# Nanobody substitutions against an HTH cro/C1-type domain protein

Target, an HTH cro/C1-type domain-containing protein from Pseudomonadota: MITGSQCRAARALIDFSRERLAISAGVSIETIVHFERKLAKPSEDDVFALQSALETAGAVFISDNGRGIGVRLKFTKSEAKRISILENEGGIVASDRVP

Starting nanobody (VHH): QVQLVESGGGVVQTGDSLMLSCTVSGHDFSASHMGWFRQTPRKQREFVAAIGNGGTATIYGNSVKGRFTVSRDNAKNMVYLRMNSLKPEDTAVYFCAVLEGLSPRIRRPETYDYWGQGTQVTVSS

Computed backbone of the complex, before any changes:
């Protein structure tokens, strides 16, 4: 489950106001404010709804695995393909094999 | 047309582990939230677990928290329920369900759009 800091960071990345997130998740604005400011811990159901709304809008949350906690934007299918192509084309395999 | 097929049910003994699977077809699985519910003959469907479309948001019913784990594999269009430390009280028909939209009422069966046929789990003493 995400933290209040991750919620605030994700809203910034996807350019969501608290109002827009409240409508999308079905959670009150006050709940979001208190969550993001660490003033109160929302119910698990509210955190699930907030996280689900943010993920649907394109946020990807990075779990703590000893390297930190974070959030990034989801690559589109087209962007993921272009990155994969650049990695392969930047690979020396094709260039090195041509006489 | 959305189809959900549960598998992995059976008869086990108290203390055993079991893993249920649910295959989802005819739908954009990666955009959907998934739930597990269970039902005994004289009771309403009881919420067991839910997992968000991103695969990291999870919620568990109080009676299974700490014993059951929900997970999903979006590449295979599958959702899983690993059940540890099974008790006779866990005996039920287990259903997977799809929720296409966003809803704060994830624990309510009425919120879910599509249901599987169910798989029987029987835990012997």
């Amino acid at each position: 489950m995400i933290t209040g800091s991750q919620c605030r960071a994700a809203r910034a990345l996807i350019d969501f106001s608290r109002e827009r997130l409240a409508i999308s998740a079905g959670v009150s604005i006050e709940t979001i404010v208190h969550f993001e400011r660490k003033l109160a811990k929302p119910s698990e159901d509210d955190v699930f709804a907030l996280q689900s709304a943010l993920e649907t809008a394109g946020a990807v949350f990075i779990s703590d695995n000893g390297r930190g906690i974070g959030v990034r934007l989801k690559f589109t299918k087209s962007e993921a393909k272009r990155i994969s192509i650049l990695e392969n084309e930047g690979g020396i395999v094709a260039s090195d094999r041509v006489p | 047309q959305v189809q959900l097929v549960e598998s992995g049910g059976g008869v086990v003994q108290t203390g055993d582990s079991l893993m249920l699977s649910c295959t989802v077809s005819g739908h954009d699985f990666s955009a959907s939230h998934m739930g597990w519910f269970r039902q005994t003959p004289r009771k309403q469907r009881e919420f067991v677990a839910a997992i968000g479309n991103g695969g990291t948001a999870t919620i568990y019913g109080n009676s299974v928290k700490g014993r059951f784990t929900v997970s999903r594999d979006n590449a295979k269009n599958m959702v899983y329920l690993r059940m540890n430390s099974l008790k006779p009280e866990d005996t039920a028909v287990y259903f997977c369900a799809v929720l296409e939209g966003l809803s704060p009422r994830i624990r309510r069966p009425e919120t879910y759009d599509y249901w599987g046929q169910g798989t029987q789990v029987t835990v012997s003493s």

The site is mostly helical, spanning target E44 to T56, with M1 and S24 to G26 alongside. The nanobody's CDR2 lies over target F48, Q51 and E55, CDR1 touches S52, and CDR3 reaches from S24 to D45. Binder K65 forms a salt bridge with target E44, and binder R107 with both E44 and D45.

Residues are numbered sequentially along each chain, without an antibody numbering scheme. All structures and effects on binding are computed rather than measured.

## G52S, L102M and R107E

This mutant is predicted to bind far more weakly than the starting design, and no reliable pose emerges. Originally, binder G52 grazes target F48 and S52, while L102 packs against target S24, S52 and A53. R107E puts a negative charge where arginine paired with target E44 and D45. Repulsion is a plausible cause, though the three substitutions cannot be separated.

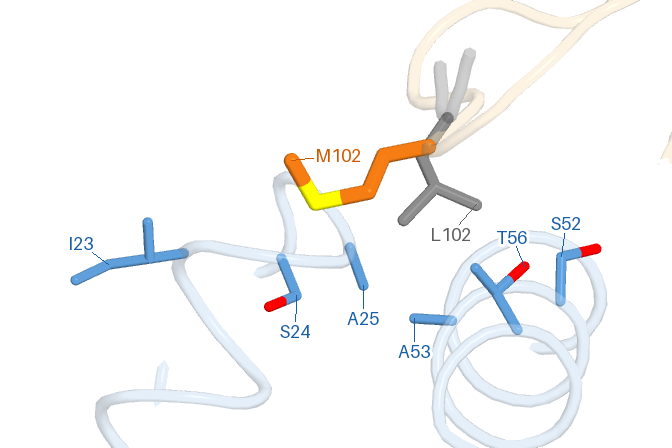
L102M near target S24, S52 and A53, with the old side chain gray, the new one orange and target residues blue. The close-ups each come from a single predicted structure, whose polar contacts are dashed; the discussion ignores those that don't recur across predictions.

## I59N

The modelled interaction gets much weaker, with no dependable placement of the nanobody. In CDR2, I59 packs against target M1, E44, D45 and F48. Polar asparagine is probably a poor replacement for a hydrocarbon side chain beside the phenyl ring.

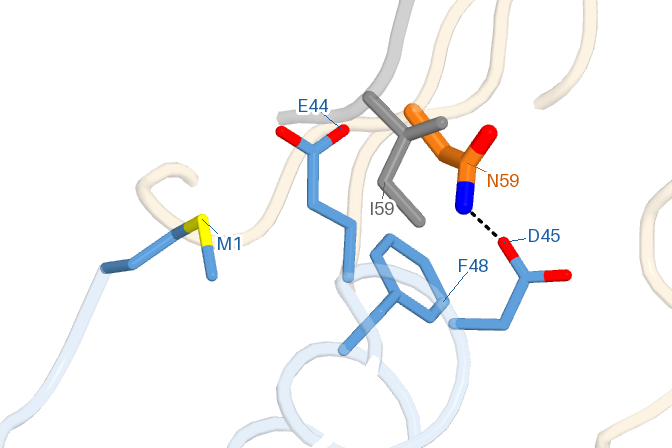
I59N with target M1, E44, D45 and F48.

## G52Q, G54S and P104I

Predicted binding weakens. Binder Q52 packs on target F48 and Q51 and hydrogen-bonds to Q51, S52 and the F48 backbone, where glycine hardly made contact. Binder S54 adds a hydrogen bond to target E55, while I104 keeps only one of proline's faint contacts, with target A25.

Elsewhere, binder H33, A57 and L102 lose packing on target S52, Q51 and S24, respectively. The new hydrogen bonds may come at the expense of the surrounding fit.

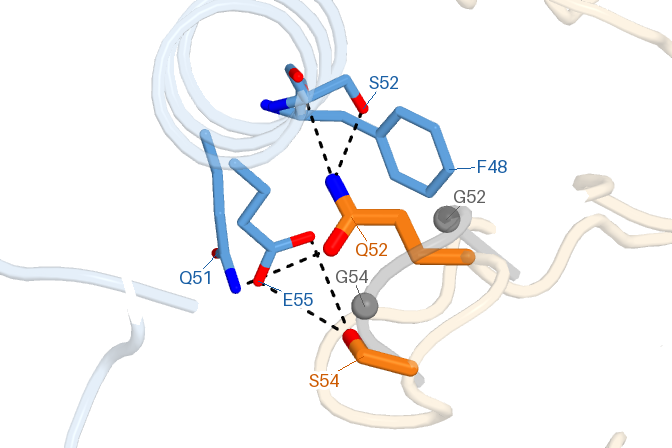
G52Q and G54S with target F48, Q51, S52 and E55.

## I59Y

Tyrosine here is predicted to bind much more weakly, leaving the pose uncertain. Its ring may be too large for the space isoleucine fills among target M1, E44, D45 and F48. The starting design remains the running best.

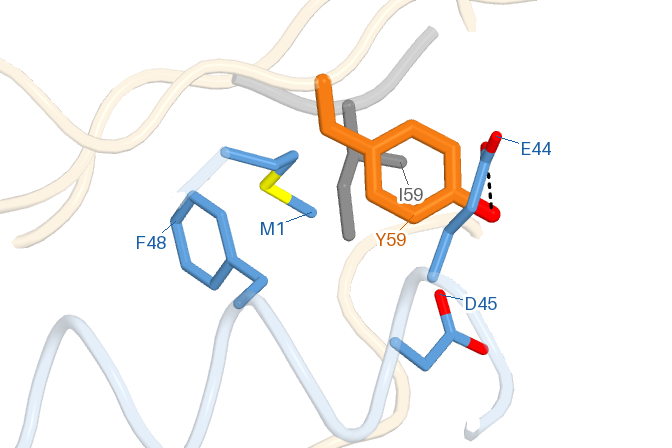
I59Y among target M1, E44, D45 and F48.

## N53R

Predicted binding is essentially unchanged. This CDR2 position trades a hydrogen bond to target T56 for packing against target E55 and T56, with no salt bridge to the glutamate. The exchange appears even, and N53 stays.

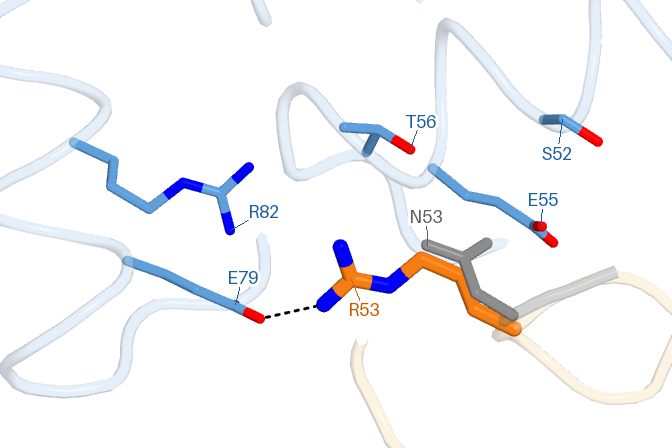
N53R with target S52, E55 and T56.

## A50P

The modelled interaction stays about as strong. In CDR2, A50 only brushes target F48, whereas proline packs on it, and binder I106 gains contact with target D45. Proline's backbone constraints may offset the extra packing, and it is not kept.

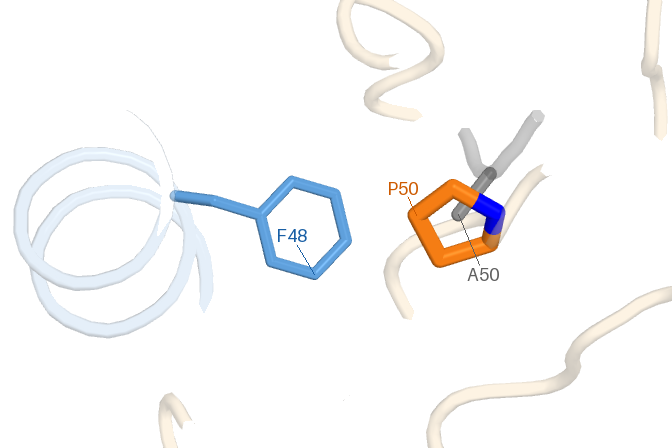
A50P beside target F48.

## A50V

This mutant is predicted to bind more tightly and becomes the running best. Valine packs on target F48, and binder H33 now reaches the same ring, although L102 loses contact with target S24. A small branched side chain seems to fill the gap left by alanine without proline's constraints.

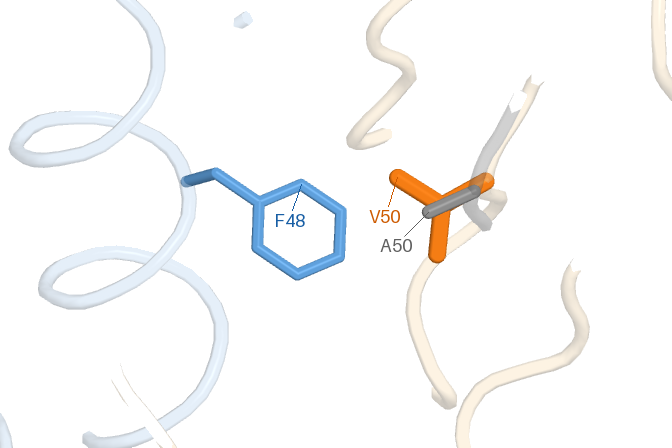
A50V beside target F48.

## V50I, N53D and A57G

Together these make the modelled interaction far weaker than in the running best, and no trustworthy pose remains. V50I adds bulk at target F48, and A57G removes a methyl group that packed on target F48 and Q51. N53D replaces the hydrogen-bond partner of target T56 with an acid near E55. Any of them could contribute.

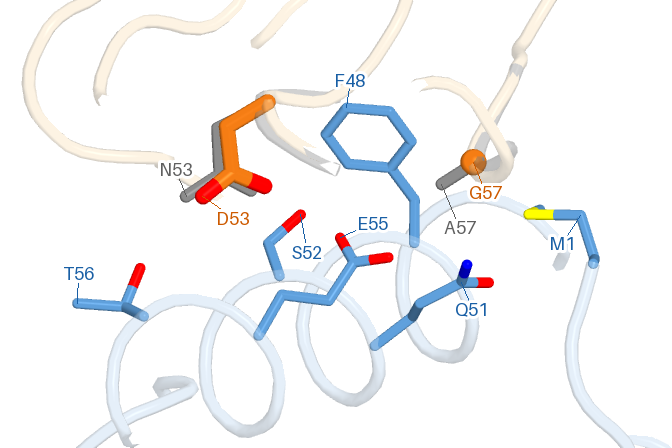
A57G and N53D, laid onto the earlier design's pose, with target F48, Q51, E55 and T56.

## I59V

The modelled interaction gets stronger, and V59 joins V50 in the running best. Valine keeps isoleucine's packing on target E44 and F48 but gives up M1 and D45. In CDR3, L102 regains target S24, and P104 now packs on target G26 and A49.

Trimming one carbon may let the nanobody settle more closely. Given the asparagine and tyrosine results, this position appears to prefer a compact, nonpolar side chain.

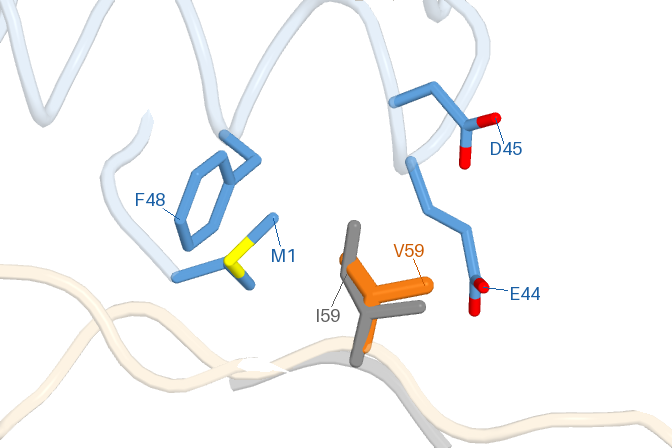
I59V with target M1, E44, D45 and F48.

## V59P, S103D and I106T

Predicted binding drops sharply, and the complex has no well-defined pose. Binder V59 and I106 both packed on target F48, so proline and polar threonine alter two of the ring's partners at once. S103D adds charge where serine skimmed target A25 and A49. Their separate effects are unknown.

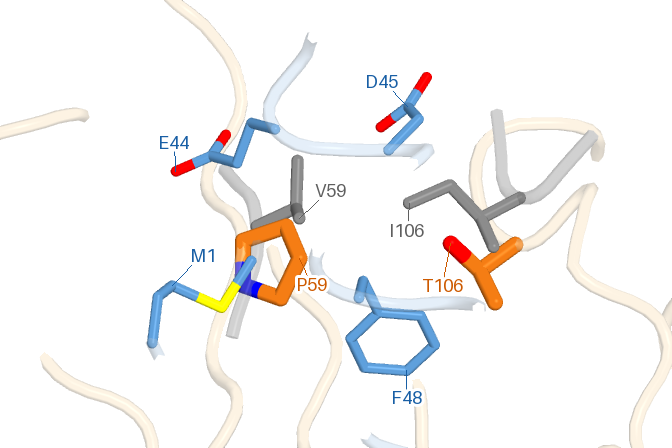
V59P and I106T with target M1, E44, D45 and F48.

## V50W

The mutant is predicted to bind far more weakly and cannot be placed with confidence. Valine already reaches target F48, so the much larger indole probably has no room.

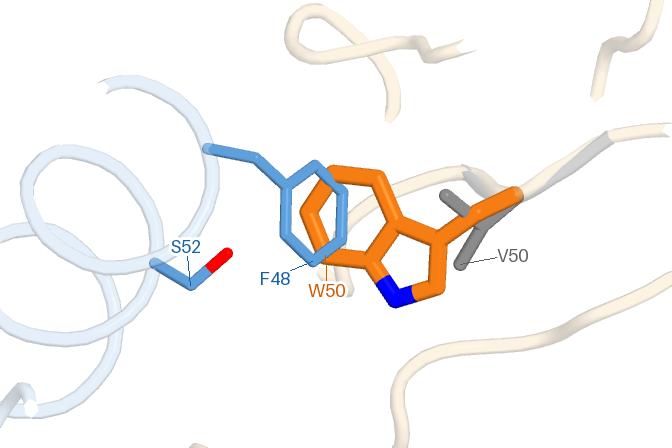
V50W, laid onto the earlier design's pose, with target F48 and S52.

## L102Y

The modelled interaction gets weaker. Tyrosine retains leucine's packing on target S24, S52 and A53, adds A25 and T56, and hydrogen-bonds to that threonine. These contacts do not explain the loss, and L102 stays.

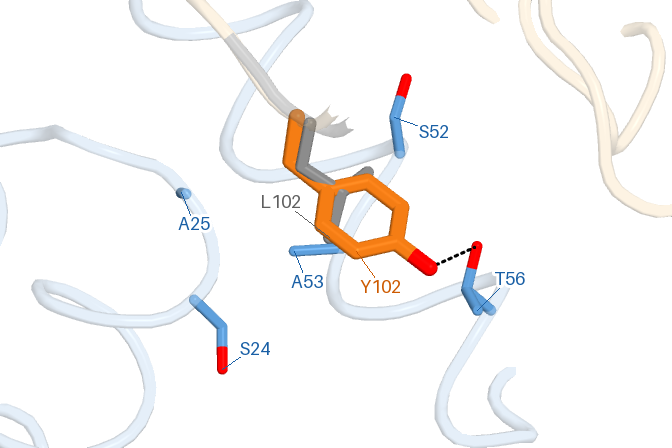
L102Y with target S24, A25, S52, A53 and T56.

## T58S

Predicted binding holds roughly steady. Threonine and serine at this CDR2 position both make only glancing contact with target M1 and F48, so the methyl group seems to matter little. T58 is retained.

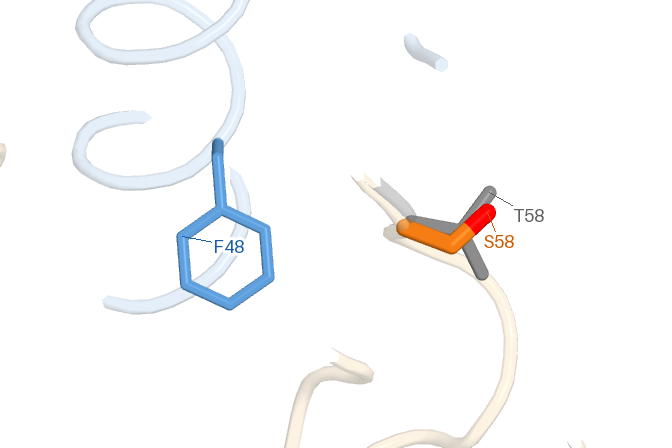
T58S near target F48.

## I51E, G52R and P104G

This combination is predicted to bind much more weakly, with no credible pose. Binder I51 and G52 sit at the edge of target F48, and both become charged. P104G removes the ring that packed on target G26 and A49 and probably loosens CDR3. No single substitution can be blamed.

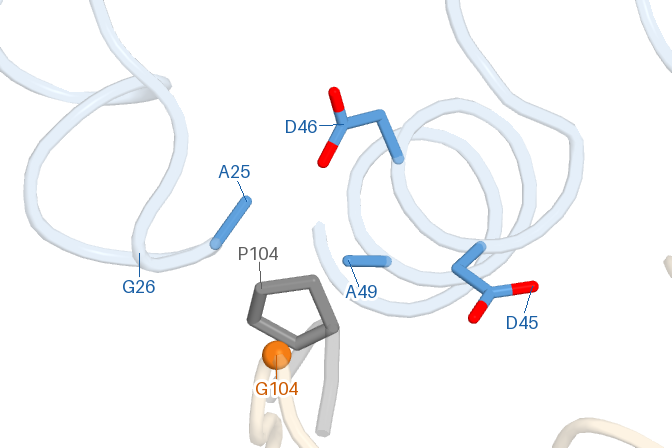
P104G, laid onto the earlier design's pose, with target A25, G26, D45 and A49.

## M34L, V50A and T56I

The modelled interaction becomes far weaker. Binder position 34, in CDR1, has no persistent target contact with either side chain. A50 still packs on target F48 but reverses an earlier gain. Binder T56 hydrogen-bonded to target Q51 and E55, whereas isoleucine lacks the hydroxyl and only grazes target Q51 and F61. Both CDR2 changes plausibly contribute.

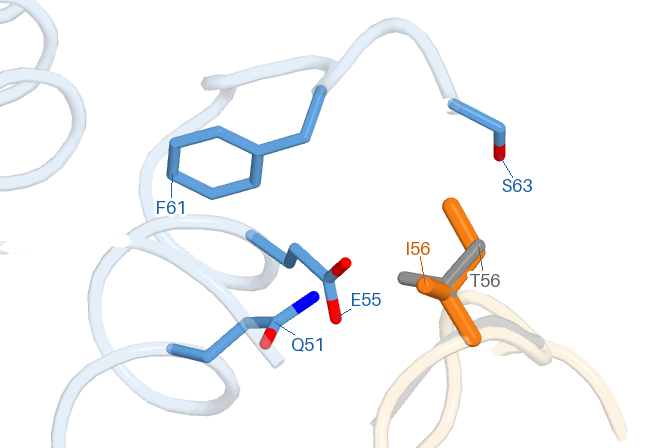
Binder T56I with target Q51, E55 and F61.

## I106M

Methionine at this CDR3 position is predicted to bind more weakly. It packs on target D45 and F48 just as isoleucine does, so the contacts offer no explanation. Its greater flexibility may cost more to hold in place. The running best still carries only A50V and I59V.

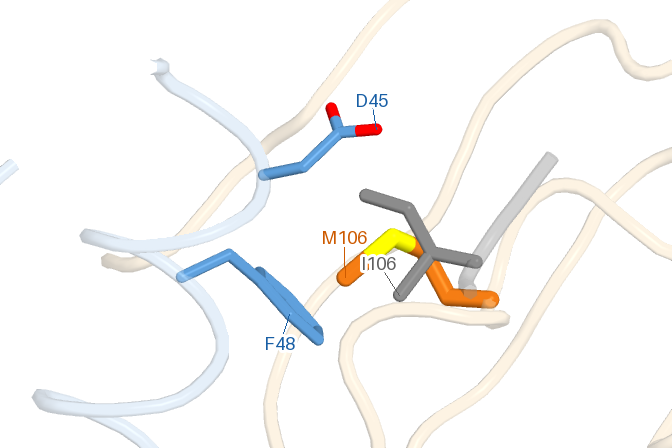
I106M with target D45 and F48.

## H33T, N53M and L102I

This mutant is predicted to bind more tightly, and all three substitutions are carried forward. Binder T33 keeps histidine's packing on target F48 but loses S52. M53 packs on target E55 in place of the hydrogen bond to target T56. I102 retains target S52 and A53, leaves S24 and gains A25, A49 and T56. Binder T56 loses its hydrogen bond to target E55.

Broader nonpolar packing may outweigh the lost hydrogen bonds, but the credit belongs to the set.

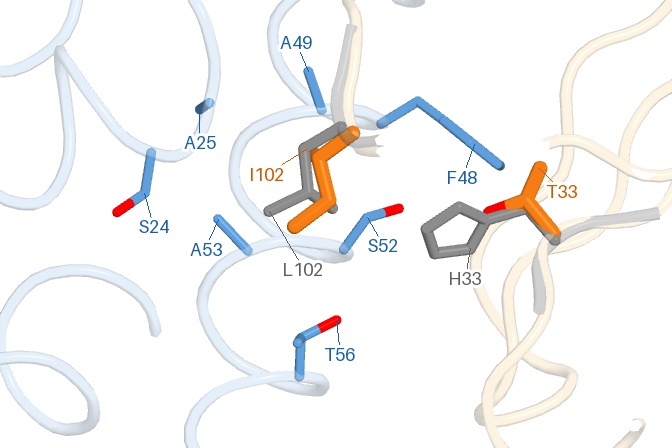
L102I and H33T with target A25, F48, A49, S52, A53 and T56.

## The final design

The best design overall carries H33T, A50V, N53M, I59V and L102I. It has a confidently modelled interface and is predicted to bind far more tightly than the starting nanobody.

Final sequence: QVQLVESGGGVVQTGDSLMLSCTVSGHDFSASTMGWFRQTPRKQREFVAVIGMGGTATVYGNSVKGRFTVSRDNAKNMVYLRMNSLKPEDTAVYFCAVLEGISPRIRRPETYDYWGQGTQVTVSS

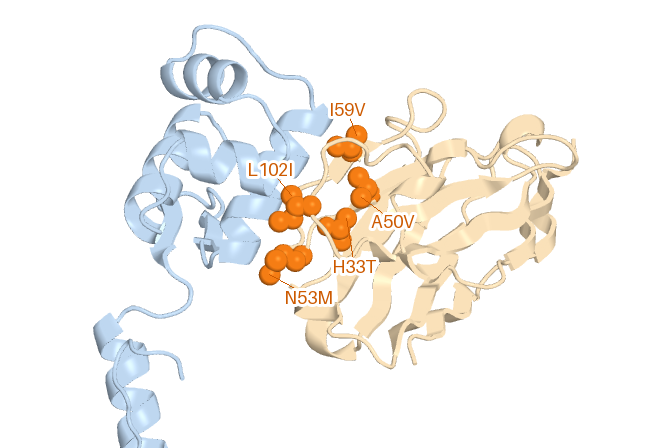
The whole final complex, with the target pale blue, the binder pale orange and side chains that differ from the start as orange spheres.

## What this target wants from a binder

The predictions favor small and medium side chains fitted around target F48, supplied by binder T33, V50, A57, V59 and I106. The clearest evidence is for valine at 50 and 59, and for isoleucine over methionine at 106. Binder I102 and P104 extend the nonpolar packing across target A25, G26, A49 and A53.

Polar contacts flank this core. Binder K65 and R107 supply positive charge at target E44 and D45, binder T56 hydrogen-bonds to target Q51, and the G54 backbone bonds to target E55. None of these is tested alone, so their value is inferred. Binder positions 53 and 58 tolerate some variation.

The predictions argue against the aromatics tried at binder positions 50, 59 and 102, and against asparagine at 59. New acidic residues also fare poorly, though they appear only in combinations. Additional contacts or hydrogen bonds do not by themselves bring tighter predicted binding, and a close fit around target F48 looks like the better guide.